Fitting a minibinder to a toprim domain

A tryptophan on a strand of the target, a toprim domain-containing protein from Sphingomonadales, marks the site considered here. Around it lie nonpolar loop residues and helices presenting isoleucine, methionine, tyrosine and arginine. All structures and outcomes below are computed, with each effect judged by comparing predicted interfaces, so none is a measurement.

Target sequence: MFSPAEGRLGLAEGIESAMSAYALTGIPTWATLGNERFGLVAIPESVSDLHLFVDHDSGGDPAAERGRDSYLREGRLIQVRRPNSRGTDWNDELQSWLRRKACR

Starting binder, 74 residues in three helices: SDEILELYMKLYRLYKKFKDAIASPDSKAEDAEKLLDEFTRVLNEFVEKGLSPPSVKDDIVEIFKEDIEALKAQ

Here is the predicted structure of the unmutated complex.
């Protein structure tokens, strides 16, 4: 049976952002396939360390707030993760990281 | 790992092709159905590898089936 309940799970809006979050952090990450679905996708009760990978823009802040509110649970850590630069998404963050690695 | 990243890339490409097919009035439902079949197979691999729960997979697939039915109704 699938169990991200080894305690860590990420949540991102799109598949590309979920892929990028996984590539950067190693945390298995689900895609909601819509900003409005942040806070609505059911998170298993066994998830103790939830990472909300939101874009660093006006759409990401409301999604983060919905996620914090909806997924609040005793014993669960909820962390909001944003790309470093304002106006960017998680794929932008991955591409920036790859460019830095290429300069090695 | 490269295998998991390749799986994400494959799923993303299929997702984009499916959404493009659904958005185009000239698209055939048969083509969208083939894309959904491929997408579902890749998403099953996600579930097997712990990258998506079965319930989220089932929800997404059902939504996309509804999109195809809407395309057929045009």
């Amino acid at each position: 049976m699938f169990s991200p309940a080894e305690g860590r799970l990420g949540l991102a809006e799109g598949i590309e952002s979920a892929m990028s979050a996984y590539a950067l952090t190693g945390i298995p990450t689900w895609a909601t396939l819509g900003n409005e679905r942040f806070g609505l996708v059911a998170i298993p009760e066994s998830v103790s360390d939830l990472h909300l990978f939101v874009d660093h823009d006006s759409g990401g802040d409301p999604a983060a707030e919905r996620g914090r509110d909806s997924y609040l649970r005793e014993g669960r850590l909820i962390q909001v993760r944003r790309p470093n630069s304002r106006g960017t998404d998680w794929n932008d963050e991955l591409q920036s990281w790859l460019r830095r690695k290429a300069c090695r | 790992s490269d295998e998991i990243l390749e799986l994400y890339m494959k799923l993303y490409r299929l997702y984009k092709k499916f959404k493009d097919a659904i958005a185009s009035p000239d698209s055939k439902a048969e083509d969208a159905e083939k894309l959904l079949d491929e997408f579902t197979r890749v998403l099953n691999e996600f579930v097997e590898k712990g990258l998506s729960p079965p319930s989220v997979k089932d929800d997404i697939v059902e939504i996309f089936k509804e999109d195809i039915e809407a395309l057929k109704a045009q």

The binder's first helix lies along target I15, M19 and Y22, a loop passes target F2 and P28, and the third helix meets target W30 and L33. Each step adds mutations to the working design, the best so far, and is compared with it.

What do Y12G and S52M do together? Predicted affinity stays about the same, and neither is kept. Binder Y12, in the first helix, rests on target I15 and E16 and hydrogen-bonds to E16, while loop residue S52 only grazes target F2 and W30. The variant has no reliable pose, so either the tyrosine is dispensable or the methionine offsets its loss.

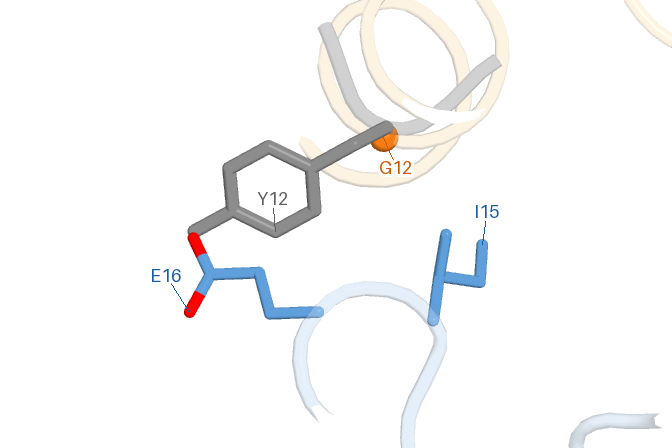
Y12G beside target I15 and E16, with the old side chain gray, the new one orange and target residues blue. In every panel, a dashed line is a polar contact in that particular model; the text goes by what most predictions agree on, which may be fewer bonds.

How does Y12N fare alongside L51K? The pair is expected to hurt. Asparagine shortens the side chain facing target I15 and E16, and lysine puts a charge where the binder's loop leucine lies against target P28. That nonpolar contact may be the costlier loss, but the pose is uncertain and the mutations are not separated.

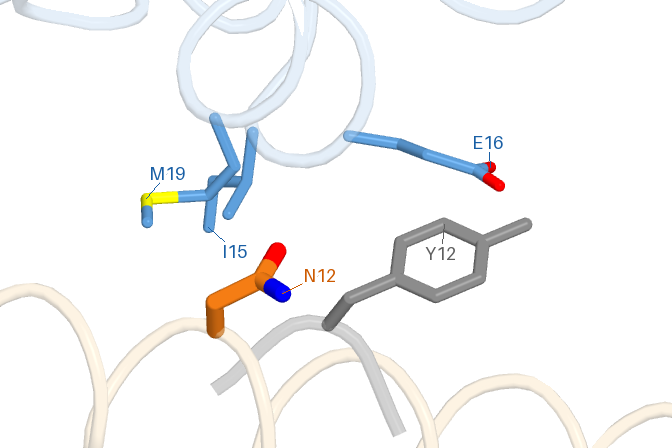
Y12N with target I15, E16 and M19.

What follows from Y8S with Y15H? This variant ranks lower. Binder Y8 packs against target A18, M19 and Y22 and hydrogen-bonds to the backbone of T29, while binder Y15 covers target I15 and L33. No dependable pose emerges, but serine is probably too short to do either of Y8's jobs.

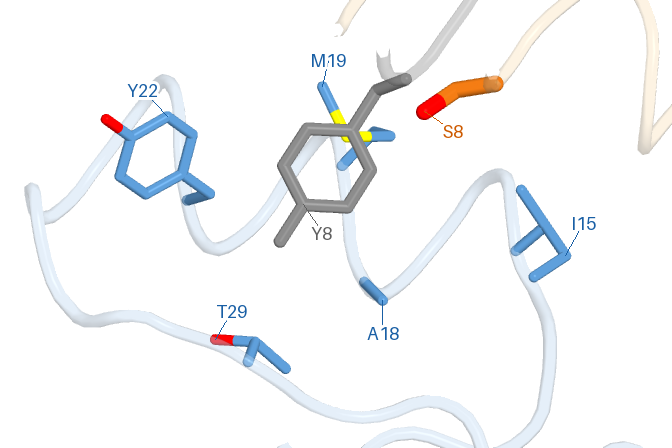
Y8S among target I15, A18, M19, Y22 and T29.

What about Y8F, S52T and F64V? The result is a poorer predicted binder. Phenylalanine retains the ring at position 8 but lacks the hydroxyl for target T29. Threonine adds a branch in the binder's loop, and valine shrinks a third-helix residue that leans on target L33. Any of these could contribute, and the placement is too doubtful to say which.

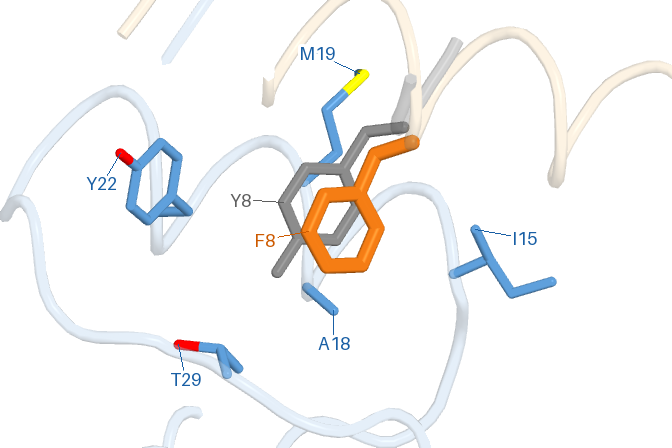
Y8F laid onto the earlier pose, with target I15, A18, M19, Y22 and T29.

How does I4N alone compare? It is predicted to be harmful. Binder I4, early in the first helix, packs against the ring of target Y22. The variant cannot be placed with confidence, but a small polar amide is presumably a worse partner for that ring than a hydrocarbon side chain.

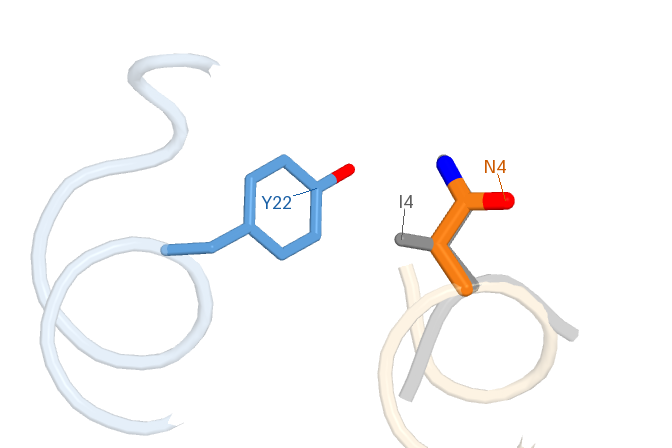
I4N laid onto the earlier pose, beside target Y22.

What is the effect of G50S? Predicted affinity is lower. Binder G50 sits in the loop and hardly reaches target F2 and P28, so its contacts explain little, and the new pose is unsure. The loop may need a backbone shape that glycine adopts more easily, or may lack room for a side chain.

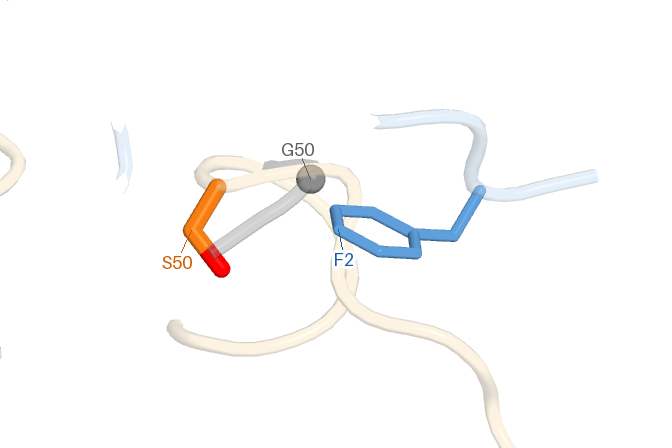
G50S laid onto the earlier pose, near target F2.

What does Y15H do by itself? It is predicted to be harmless but no improvement, so the starting sequence remains the working design. Histidine might still offer a flat ring to target I15 and L33, although no firm pose shows this. The result points to Y8S as the likely cause of the loss when the two were paired.

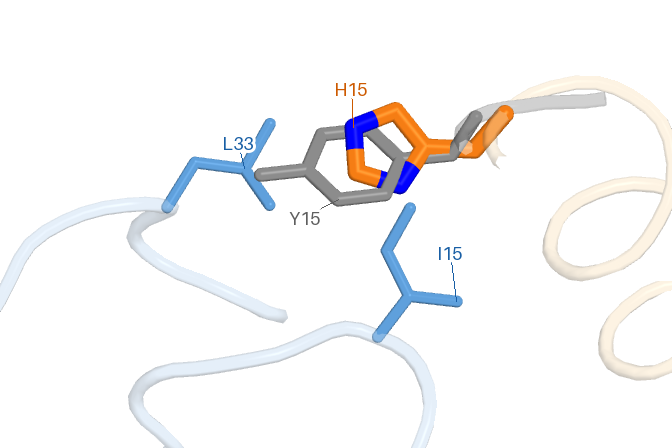
Y15H next to target I15 and L33.

What happens with S52M, V56L and F64Y? The variant is a better predicted binder and becomes the working design. The pose shifts. In the third helix, V56 lay on target W30, whereas the longer L56 reaches target T32 and V41. Binder M52 brushes target W30, A31 and L33, and Y64 has no steady contact where F64 met L33. Elsewhere, binder L5 gains target Y22, and the backbone of binder G50 hydrogen-bonds to target W30. Leucine's reach plausibly improves the nonpolar fit, but the credit belongs to the set.

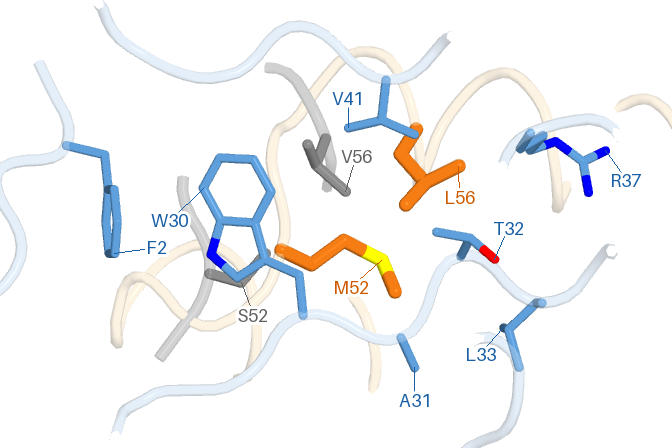
V56L and S52M with target F2, W30, A31, T32, L33, R37 and V41.

Where do S1D, Y8S and L51F lead? They rank far lower. Binder S1 has a backbone hydrogen bond to target Y22, and L51 now lightly touches target F2 and the stretch from P28 to A31. Aspartate adds charge at the binder's tip, phenylalanine adds bulk to the loop, and serine again removes the Y8 ring and its reach to target T29. With no trustworthy pose, Y8S is a suspect mainly because it also appeared in an earlier loss.

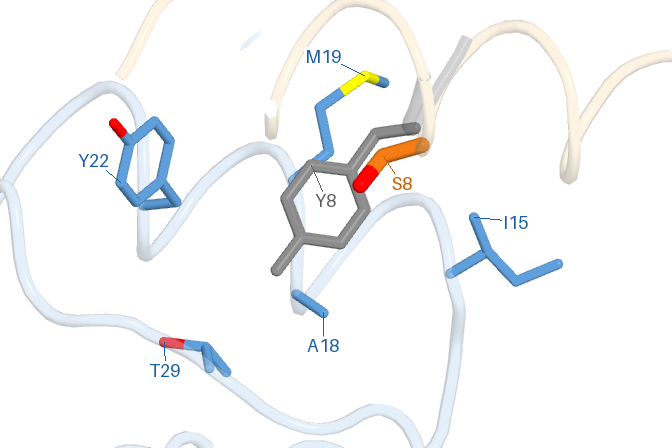
Y8S laid onto the earlier pose, with target I15, A18, M19, Y22 and T29.

How do I4S, L5Y and L56Q fare? Together they are expected to hurt. All replace aliphatic contacts: binder I4 on target Y22, L5 on Y22 and A23, and L56 on T32 and V41. Serine and glutamine are polar, and tyrosine may be too bulky. The pose is unresolved, though the outcome agrees with that of I4N.

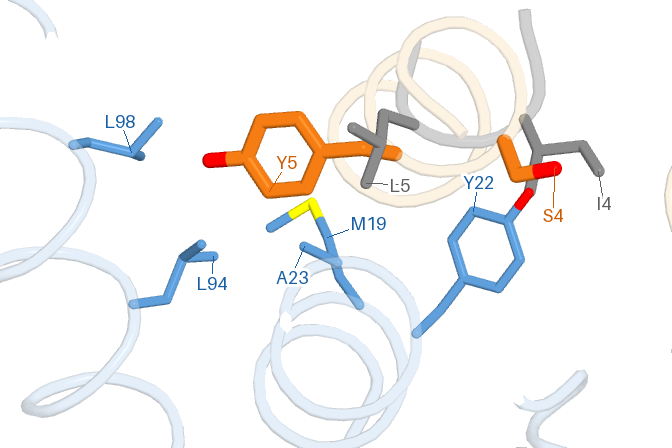
L5Y and I4S laid onto the earlier pose, with target M19, Y22, A23, L94 and L98.

What does I60M change? Predicted affinity falls. In the third helix, methionine packs against target L33 just as isoleucine does, yet binder G50 loses its hydrogen bond to target W30 and binder L56 loses target T32. The compact, branched isoleucine seems to seat this part of the binder better than a long, flexible chain.

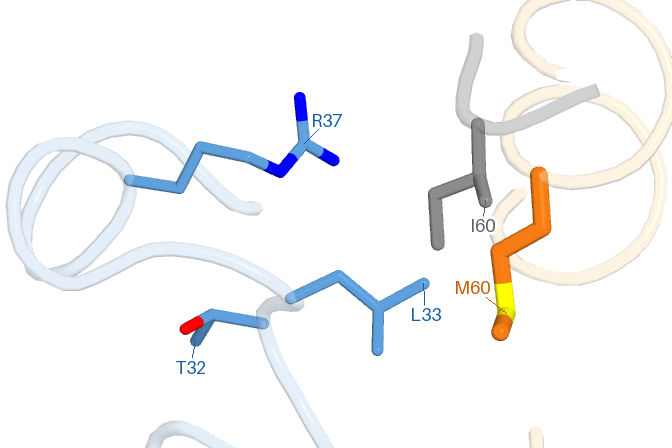
I60M with target T32, L33 and R37.

What comes of M52E with I63E? The pair is predicted to be very harmful. Binder M52 skims target W30, A31 and L33, and I63, in the third helix, just reaches target R37. A glutamate could suit the arginine, whereas one at position 52 would face largely nonpolar surroundings. That makes M52E the likelier culprit, though there is no secure pose to check.

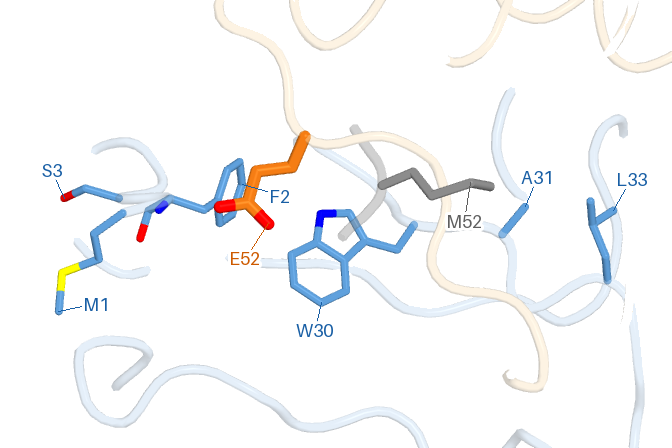
M52E laid onto the earlier pose, with target F2, W30, A31 and L33 among its neighbours.

What about Y15F with F39A? This is a much poorer predicted binder. Binder Y15 packs on target I15, and F39, in the second helix, has only a slight contact with target L33. The variant has no convincing pose. Since histidine was tolerated at position 15 earlier, losing the F39 ring may matter more, perhaps because it also supports the binder's core.

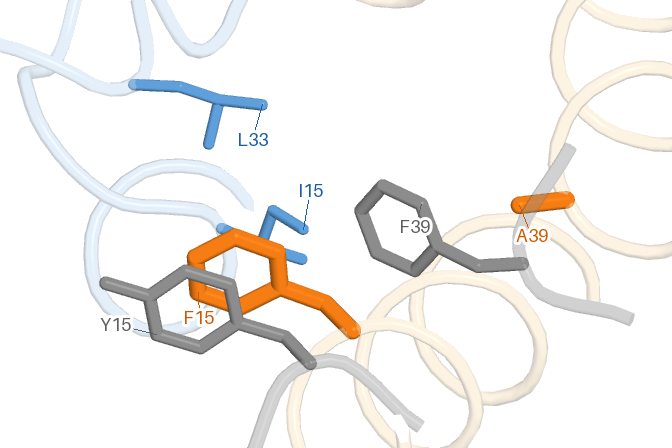
Y15F and F39A near target I15 and L33.

How do L5I, Y12K and I63M compare? They rank about level with the working design and are not kept. Binder I5 retains target Y22 and A23 and adds M19. K12 gives up the tyrosine's contact with target I15 but forms a salt bridge with E16, and M63 is as marginal to target R37 as I63. The new contacts bring no net predicted gain.

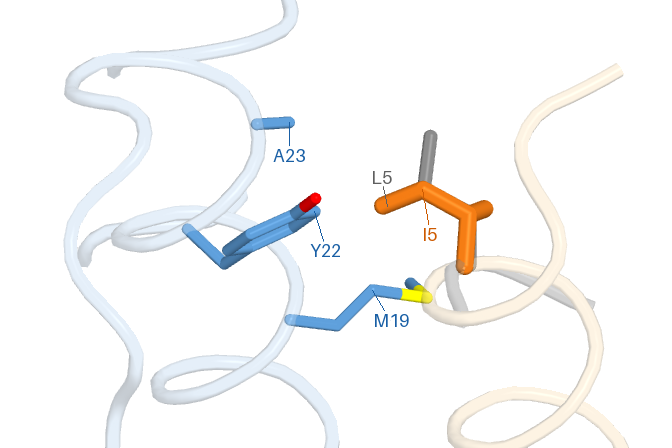
L5I against target M19, Y22 and A23.

What results from Y12P, I60L and I63M? Predicted affinity is far lower, and the pose is uncertain. Proline replaces the tyrosine facing target I15 and E16, and because it cannot donate a backbone hydrogen bond, it probably distorts the first helix. I60L reshapes the contact with target L33 and may add to the cost. I63M, near target R37, was part of the preceding neutral set.

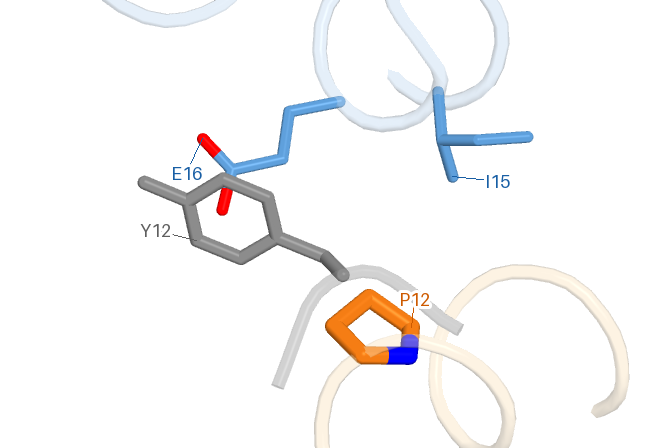
Y12P beside target I15 and E16.

What do Y12G and I63D do together? They are expected to help greatly, and both enter the working design. Where I63 hardly met target R37, D63 forms a salt bridge with it, despite the like charge of target E36 nearby. G12 leaves target E16 and only grazes I15, and binder M9 loses target M19. The salt bridge is an appealing explanation, since Y12G brought no gain in its earlier pairing, but removing the ring could also help in this shifted pose.

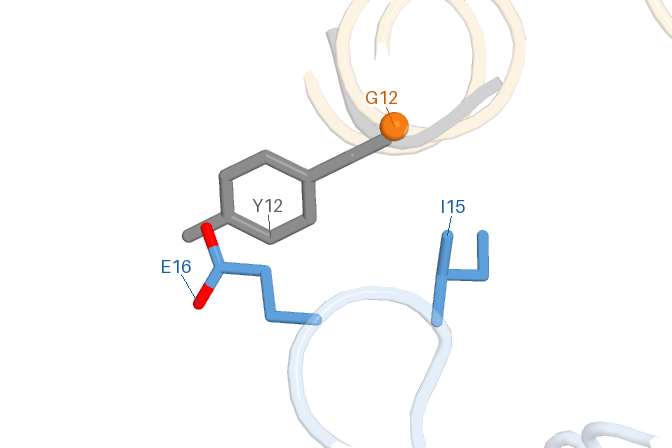
Y12G with target I15 and E16.

What is the effect of L11A? It ranks higher and is carried forward. In the first helix, alanine still packs on target I15, as leucine did. Binder L5 moves from target Y22 to M19, binder F39 gains target I15, and binder L56 gains target R37. The smaller side chain apparently lets the helices settle more snugly around the target's isoleucine.

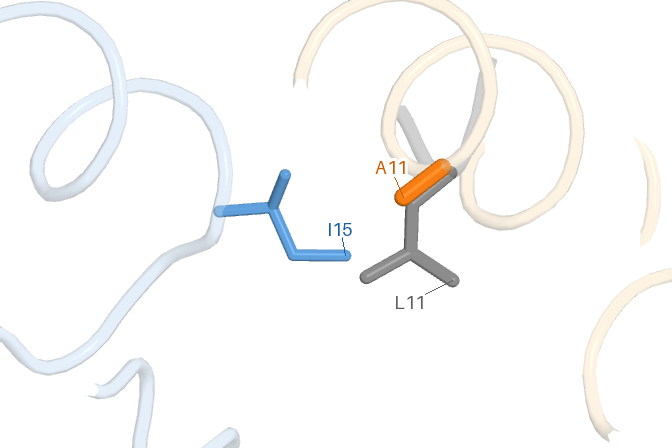
L11A against target I15.

How does M52E fare on its own? It is predicted to be very harmful. Binder M52 only brushes target F2, W30 and A31, so lost packing seems too small an explanation. Although the variant has no reliable pose, a carboxylate probably pays to shed water beside these nonpolar residues. This supports the suspicion raised when it accompanied I63E.

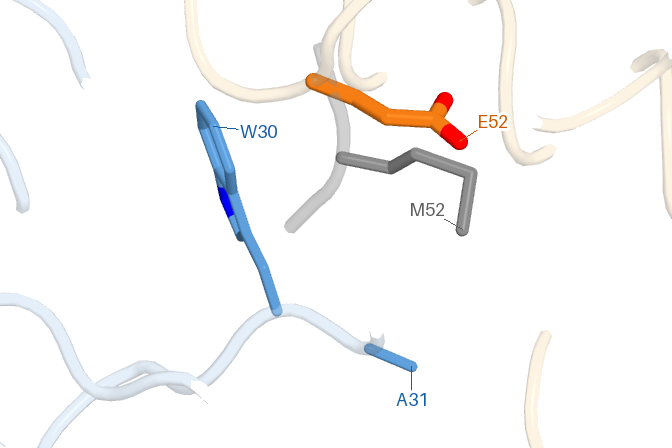
M52E laid beside target W30 and A31.

The best design overall carries L11A, Y12G, S52M, V56L, I63D and F64Y. It ranks far higher than the start, and its interface is predicted with confidence.

Final sequence: SDEILELYMKAGRLYKKFKDAIASPDSKAEDAEKLLDEFTRVLNEFVEKGLMPPSLKDDIVEDYKEDIEALKAQ

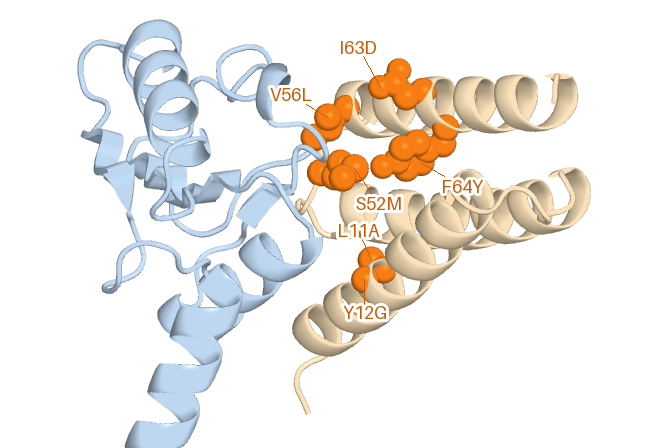
The final complex, with the target pale blue, the binder pale orange and side chains that differ from the start as orange spheres.

Along the binder's first helix, the predictions favor a tyrosine at position 8, packing on target A18, M19 and Y22 and hydrogen-bonding to the T29 backbone. Aliphatic residues at 4 and 5 cover target Y22 and M19, and binder D2 adds a hydrogen bond to Y22. Around target I15 and L33, they favor alanine at binder position 11 with rings at 15 and 39. Position 12 can do without a side chain.

In the binder's loop, they favor G50 with its backbone bonded to target W30, L51 against P28, P53 against W30 and an uncharged residue at 52. The third helix is best served by leucine at 56 for target T32, R37 and V41, isoleucine at 60 for L33, and aspartate at 63 for R37.

Single mutations argue against asparagine at binder position 4, serine at 50, methionine at 60 and especially glutamate at 52. Shrinking Y8 or F39 and putting proline at 12 also look unfavorable in the predictions, though those changes were seen only in combination with others.